# Mutations in a minibinder against the ribonuclease P protein component

The target was the ribonuclease P protein component from Terriglobia.

Target sequence: MTKERFVTQNCKPSAANPDYSFPKQFRLLRSGDFRRVYRDGMRVSGPLFLAFCCRRAEDGPPRAGITVPRSLGKAVIRNRIKRRMREAIRHEIRALAPGWDVVFNPRAAVLTAPFERLRREVRRVFERCNASSSES

Starting binder sequence: QNYGPYSEKLIKETTQDIYDFVRERGVNVSKKSVEGYFRMYLKYGVTLKTAIDFSKNILLGMQ

Computed backbone of the complex, before any changes:
């Protein structure tokens, strides 16, 4: 019996205004965590973004964060890039092994890339993290 | 190395150096964009050297 699709709409549209971005437990939010990932993380370059992957000391859910500099464009453009990144991460984050923190720095190409390509590139980062420290 | 506020002079001079570096390598980017990435990395408390390195990496990958 599976109910995984229930997460993002788990209640009903009328009860609350559900957050359609990825759930908070999968979000890297603290600046200290971002600093640690930049300091210690493995760098994974790709056509749509630069990513940093860091295996933290404590176990727990995988987490992802996004940094979009103001120079990437006007606010509406930056918000669109951020939303496209969050949506792609939301689809793929559960493939990332526990204990991993990943920070994405999007390039402008994220704005126009086909969404399925963006998802695939996010997945490849997560698979790279999984392969680097965990052996099945 | 200390994280935190950097002088505007240092930021502008370093931005120019990063800009020249990536332009010499064929990257078409504005100085404003270079400064934006550089300031973003500094905000997260990496060393000056690391912020330069990360800025070069993301900018060179834009092509």

Nothing here was measured; every structure and every effect on binding is a prediction.

## Step 1: I58H

I58H made predicted binding weaker. In the starting design, I58 on the binder's helix 3 lay against target L50 and N105, with a backbone hydrogen bond to target R107. The histidine variant could not be placed reliably, so its contacts were unknown, but a polar ring was plausibly a poor substitute for an aliphatic side chain beside that leucine. The starting design remained the parent sequence.

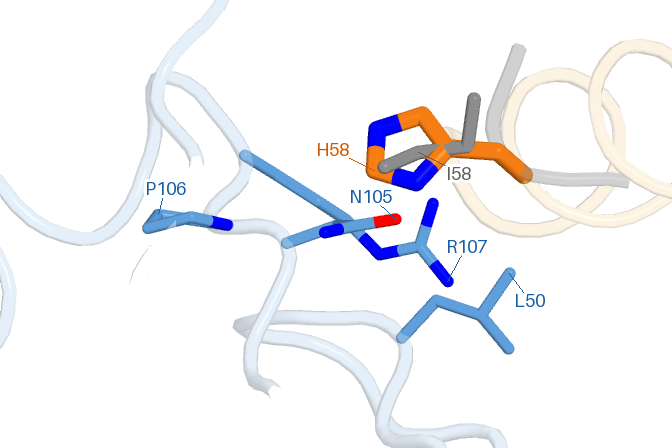
Binder I58H, with the old side chain in gray, the new one in orange, and target L50, N105, P106 and R107 in blue. In every panel, a dashed line is a polar contact in that particular model; some don't hold up in repeat predictions, and the text doesn't count them.

## Step 2: S33N

Honestly, the S33N mutant looked like a wash in the prediction. S33, on binder helix 2, only grazed target S71, and asparagine did the same. Exchanging one small polar side chain for another added nothing to the interface, and the serine stayed.

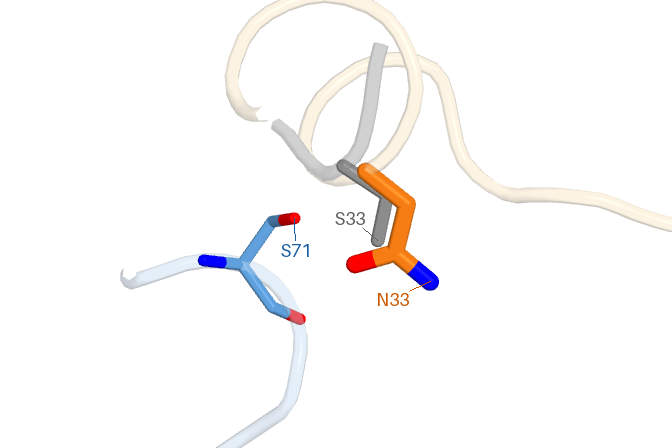
Binder S33N beside target S71.

## Step 3: N57R

Benchmarked against the parent sequence, the N57R variant ranked lower for predicted binding. N57, on binder helix 3, had rested against target R43, whereas the mutant gave no dependable arrangement of the complex. Repulsion between neighboring arginines was a reasonable guess at the cause. The mutation was dropped.

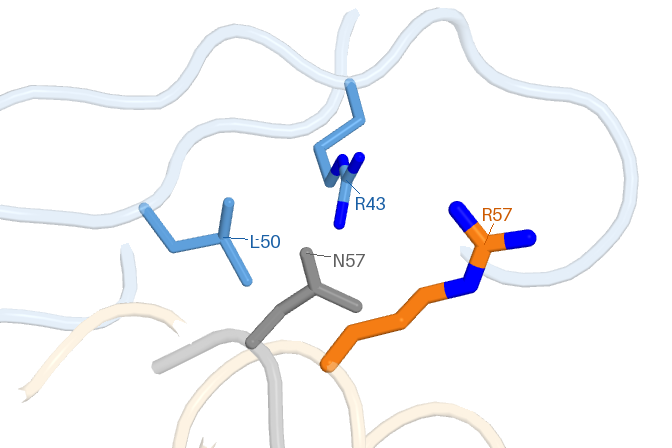
Binder N57R with target R43 and L50.

## Step 4: N57D

Now, when it came to N57D, predicted binding to the target got far better. Where asparagine had simply leaned on target R43, aspartate formed a salt bridge with it, hydrogen-bonded to target S45 and packed against target L50. The two side chains are nearly the same size, so the gain probably came from the negative charge, a reading that also fitted the poorer result with arginine. N57D entered the parent sequence.

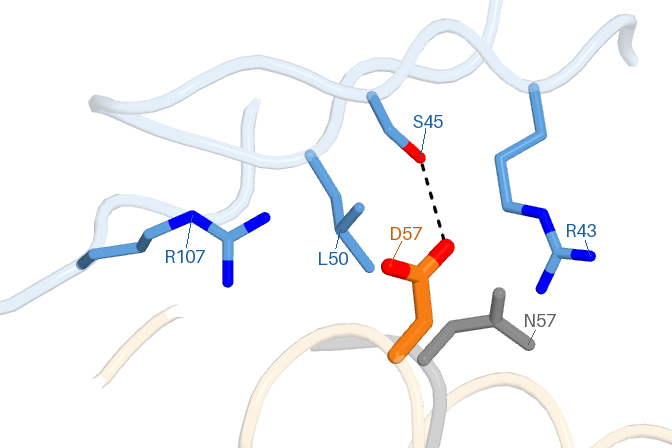
Binder N57D with target R43, S45, L50 and R107.

## Step 5: D53E+D57Y

The binder carrying D53E+D57Y was predicted to bind far more weakly than the parent sequence. On helix 3, D53 had only brushed target R43, while D57 had engaged target R43, S45 and L50. The double mutant had no trustworthy placement. Replacing the carboxylate at 57 with a bulky neutral ring was the likelier culprit, although this step could not separate the mutations. Neither was kept.

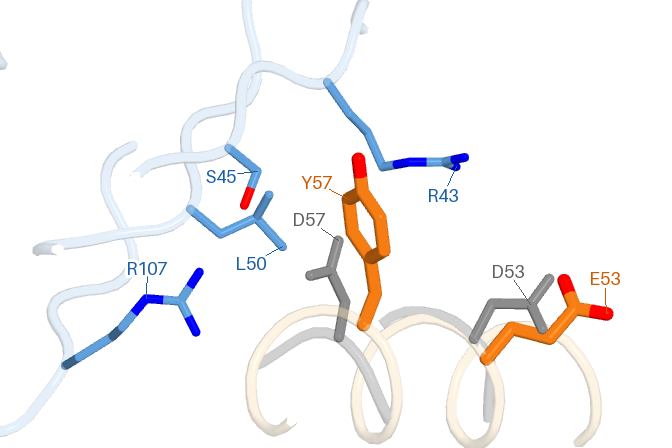
Binder D53E+D57Y with target R43, S45, L50 and R107.

## Step 6: T47K

T47K made computed binding stronger. This position lay in the binder's loop between helices 2 and 3, and neither threonine nor lysine kept up a contact with the target, so the contacts did not explain the gain. T47K was carried forward alongside N57D.

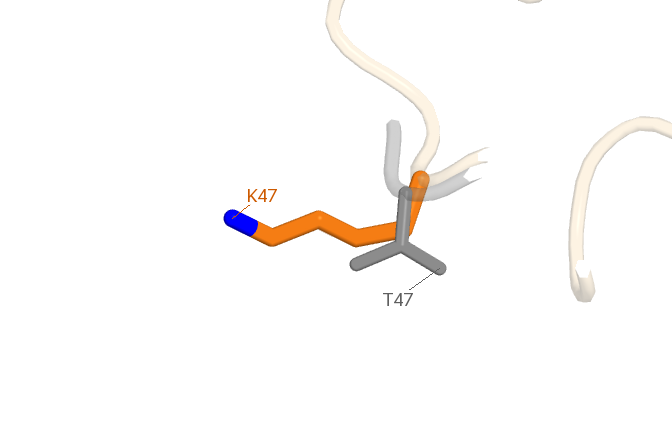
Binder T47K, with no target residue near enough to be drawn.

## Step 7: G36Q

The G36Q mutant, frankly, looked like a large step backward for predicted binding. G36 on binder helix 2 had skimmed P69 and S71 in the target. Glutamine reached target R70 and S71 and hydrogen-bonded to the S71 backbone, but binder Y41 lost its packing against target N105, and binder Y44 came off target T67. Making room for a side chain here may have shifted the helix away from more valuable contacts. Glycine was retained.

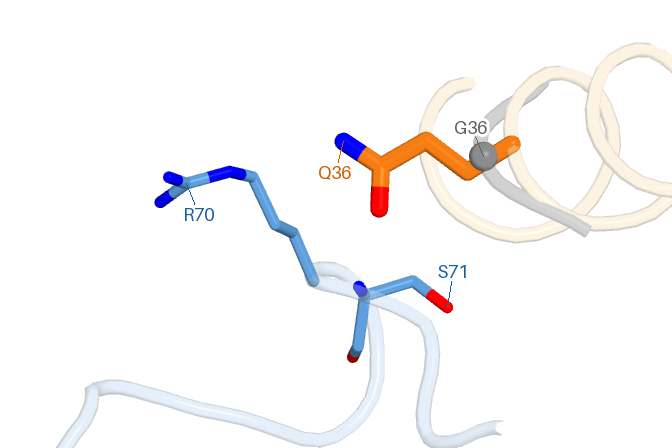
Binder G36Q with target R70 and S71.

## Step 8: S33V

Set against the parent sequence, the S33V variant ranked higher for predicted binding. Serine had hardly reached target S71, whereas valine settled against target L72. Elsewhere, binder K32 gained a backbone hydrogen bond to target S71, and binder M62 came to rest on target R107. Since polar asparagine had made no difference here, a hydrophobic partner for the leucine seemed to be what counted. S33V joined the parent sequence.

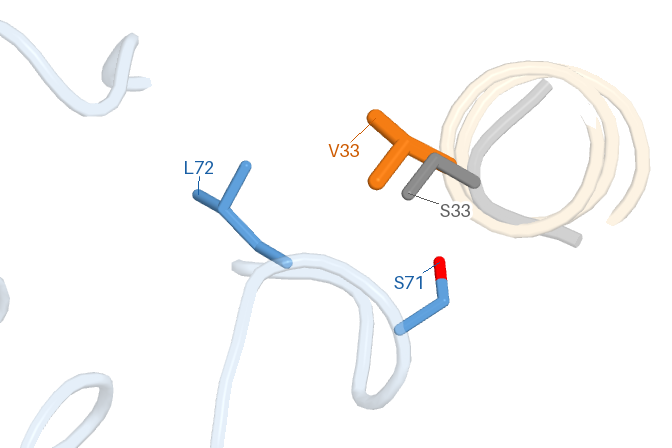
Binder S33V with target S71 and L72.

## Step 9: M40L+G61E

With M40L+G61E, modelled binding to the target got worse. M40 on binder helix 2 had spanned target T67, P69 and N105, and the shorter, branched leucine no longer reached N105. On helix 3, G61 had lightly touched target P47 and R107; glutamate packed against R107, while binder M62 lost its contact with that arginine. Either loss could have mattered, and neither mutation was tried alone. Both were discarded.

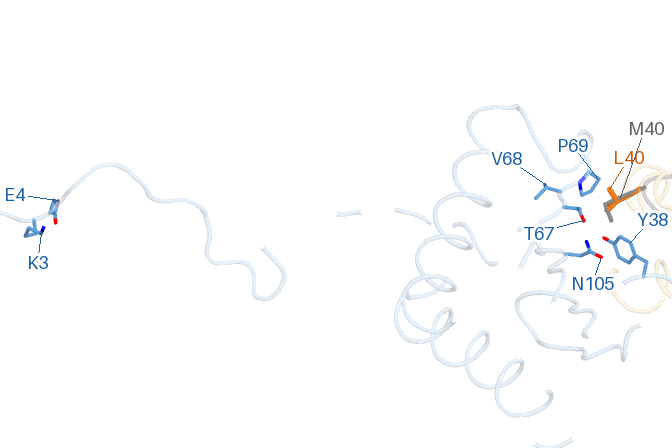
Binder M40L among target residues including Y38, T67, P69 and N105.

## Step 10: K43H+I58V

On evaluation, the K43H+I58V binder was expected to bind about as strongly as the parent sequence. K43 on helix 2 had made only glancing contact with target R35, and histidine gained a backbone hydrogen bond to it. At binder position 58, the smaller valine kept target L50 and the backbone hydrogen bond to target R107, but gave up isoleucine's packing against target N105 and R107. A gain may have offset a loss, or both may have been unimportant. The parent sequence was unchanged.

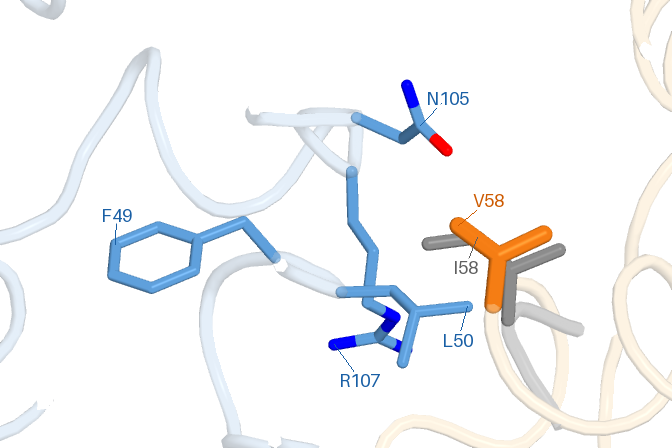
Binder I58V with target F49, L50, N105 and R107.

## Step 11: V34T

V34T made no appreciable difference to predicted binding. Although next to V33 on binder helix 2, V34 had no persistent contact with the target, and neither did the similarly shaped but more polar threonine. The mutation was not adopted at this step.

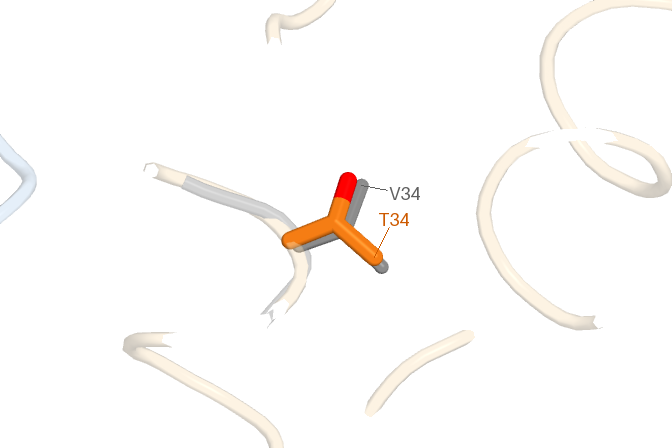
Binder V34T, with no target residue close enough to show.

## Step 12: I58Y

Honestly, the I58Y mutant looked like a step backward in the prediction. Tyrosine preserved isoleucine's contacts with target L50, N105 and R107, and also lay against target P106 and hydrogen-bonded to its backbone. Binder D57 gained packing against target R43, but binder Y44 lost target T67. The larger ring may have bought its local contacts at the expense of the fit along helix 2. Isoleucine stayed.

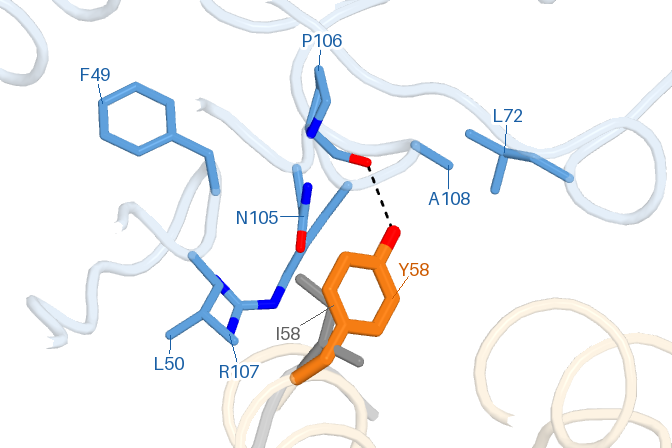
Binder I58Y among target residues including L50, N105, P106 and R107.

## Step 13: K32N

Benchmarked against the parent sequence, the K32N variant ranked about equally for predicted binding. K32 on binder helix 2 had both packed against target S71 and made a backbone hydrogen bond to it. Asparagine kept only the hydrogen bond, which suggested that the lysine's packing contributed little. K32N was not taken forward.

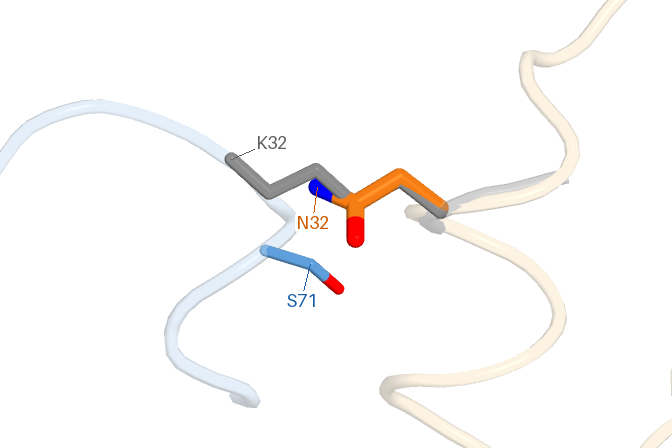
Binder K32N beside target S71.

## Step 14: V34T+E35D

Now, when it came to V34T+E35D, predicted binding got better. Neither helix 2 position held a steady contact with the target before or after, so the contacts offered no explanation. V34T alone had been neutral in the same parent sequence, which pointed to E35D, either by itself or together with the threonine. Both mutations were carried forward.

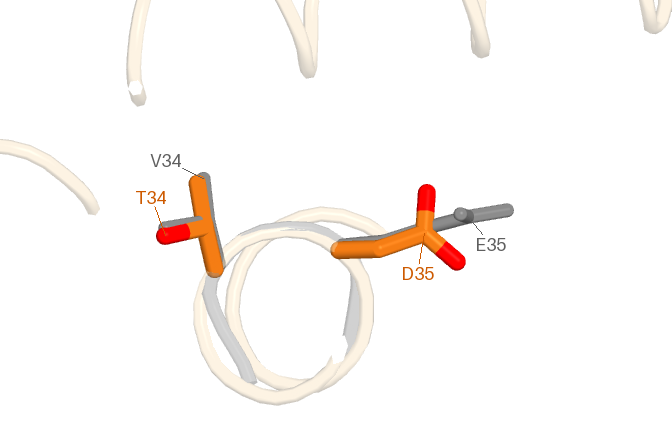
Binder V34T+E35D, with no target residue within drawing distance.

## Step 15: G36F

G36F made predicted binding far weaker. Phenylalanine pressed against target P69, which glycine had scarcely touched. Meanwhile binder K32 lost its backbone hydrogen bond to target S71, and binder V33 and Y37 both came away from target L72. A polar and an aromatic side chain had now each been very costly here, so glycine probably served by letting helix 2 approach the target closely. It stayed in place.

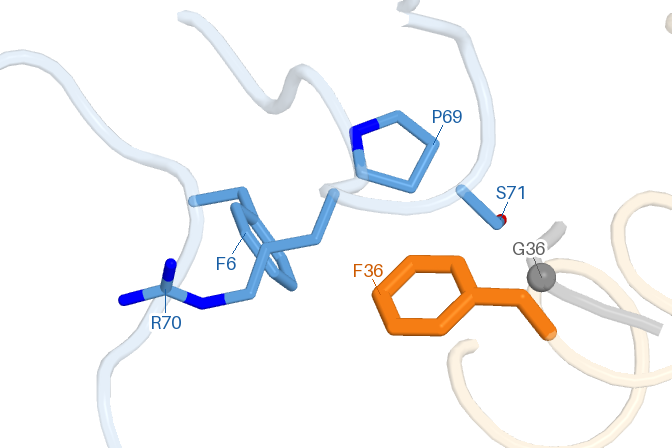
Binder G36F with target F6, P69, R70 and S71.

## Step 16: F54Y

In the prediction, F54Y left binding essentially no different. F54 on binder helix 3 sat against target R43 and F52. Tyrosine kept that packing and added a hydrogen bond to the backbone of target Y38. The shared ring seemed to do the work, with the new bond perhaps only repaying the cost of taking a hydroxyl out of water. Phenylalanine was retained.

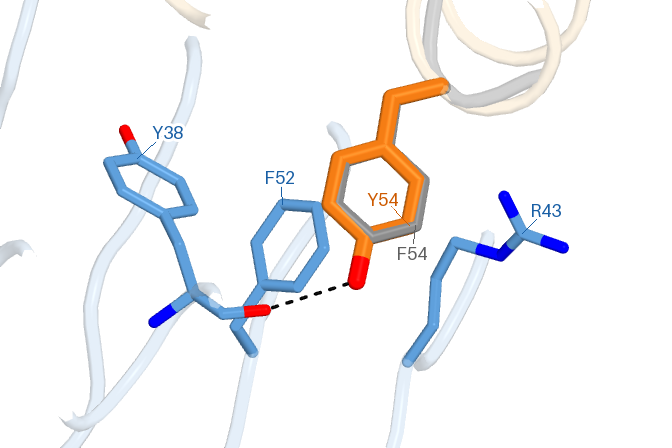
Binder F54Y with target Y38, R43 and F52.

## Step 17: D53I

The D53I mutant honestly looked like a wash for predicted binding. In this parent sequence, D53 on helix 3 formed a salt bridge with target R43, which isoleucine only brushed. That bridge appeared dispensable, possibly because binder D57 already supplied the arginine with a counter-charge. The aspartate stayed.

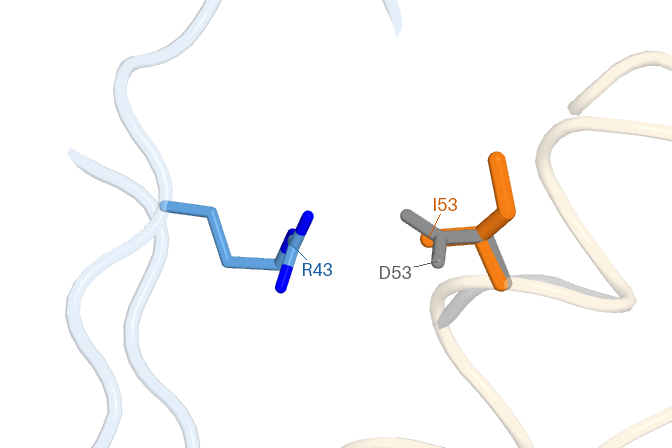
Binder D53I beside target R43.

## Step 18: D57E

Compared with the parent sequence, the D57E variant ranked about equally for computed binding. Glutamate kept the salt bridge with target R43, the packing against target L50 and the backbone hydrogen bond to target R107, but lost the hydrogen bond to target S45. Charge therefore seemed to matter more than side-chain length or the bond to serine. D57E was not adopted.

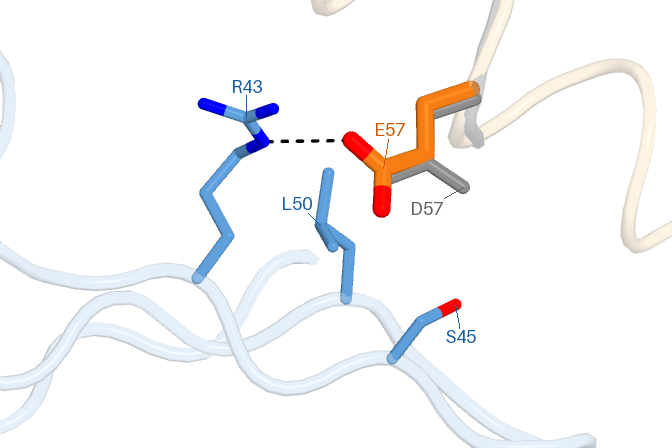
Binder D57E with target R43, S45 and L50.

## The final design: S33V+V34T+E35D+T47K+N57D

The best design was the parent sequence established in step 14. It ranked far above the start for predicted binding, and its interface was modelled with confidence.

Final binder sequence: QNYGPYSEKLIKETTQDIYDFVRERGVNVSKKVTDGYFRMYLKYGVKLKTAIDFSKDILLGMQ

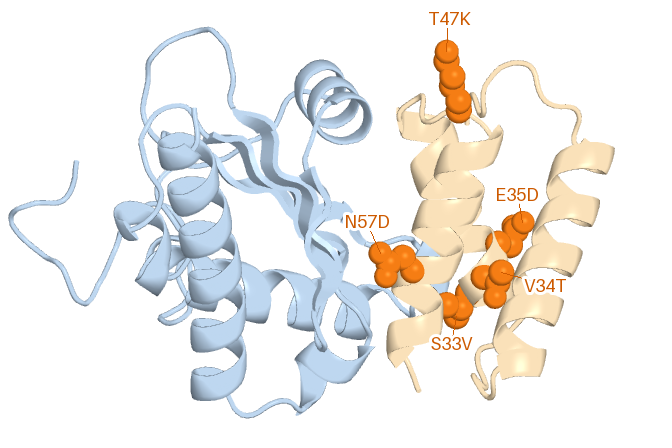
The whole final complex, with the target in pale blue, the binder in pale orange and the side chains that differ from the start as orange spheres.

## What this target wanted from a binder

On binder helix 3, the predictions favored a carboxylate at 57 facing target R43, with aspartate and glutamate about equal. They favored a compact aliphatic residue at 58 against target L50: isoleucine did better than histidine or tyrosine, and valine was tolerated alongside K43H. Either phenylalanine or tyrosine served at binder position 54 against target R43 and F52, while 53 did not need its charge.

On binder helix 2, the predictions favored a small hydrophobic side chain at 33 against target L72, and glycine at 36 opposite target P69 and S71. Binder Y37, M40, Y41 and Y44, with V46 in the following loop, covered a target surface that included F34, Y38, T67, P69, L72 and N105. Of these binder residues only M40 was mutated, and never alone, so the case for aromatic and hydrophobic side chains there rested mainly on modelled contacts. Binder K47 and the T34 and D35 pair were also favored, for reasons the contacts did not reveal.

The predictions disfavored arginine at binder position 57, rings at 58, the combinations D53E+D57Y and M40L+G61E, and bulky side chains at 36. Where a larger residue gained local contacts but helix 2 lost some of its existing packing, predicted binding fell.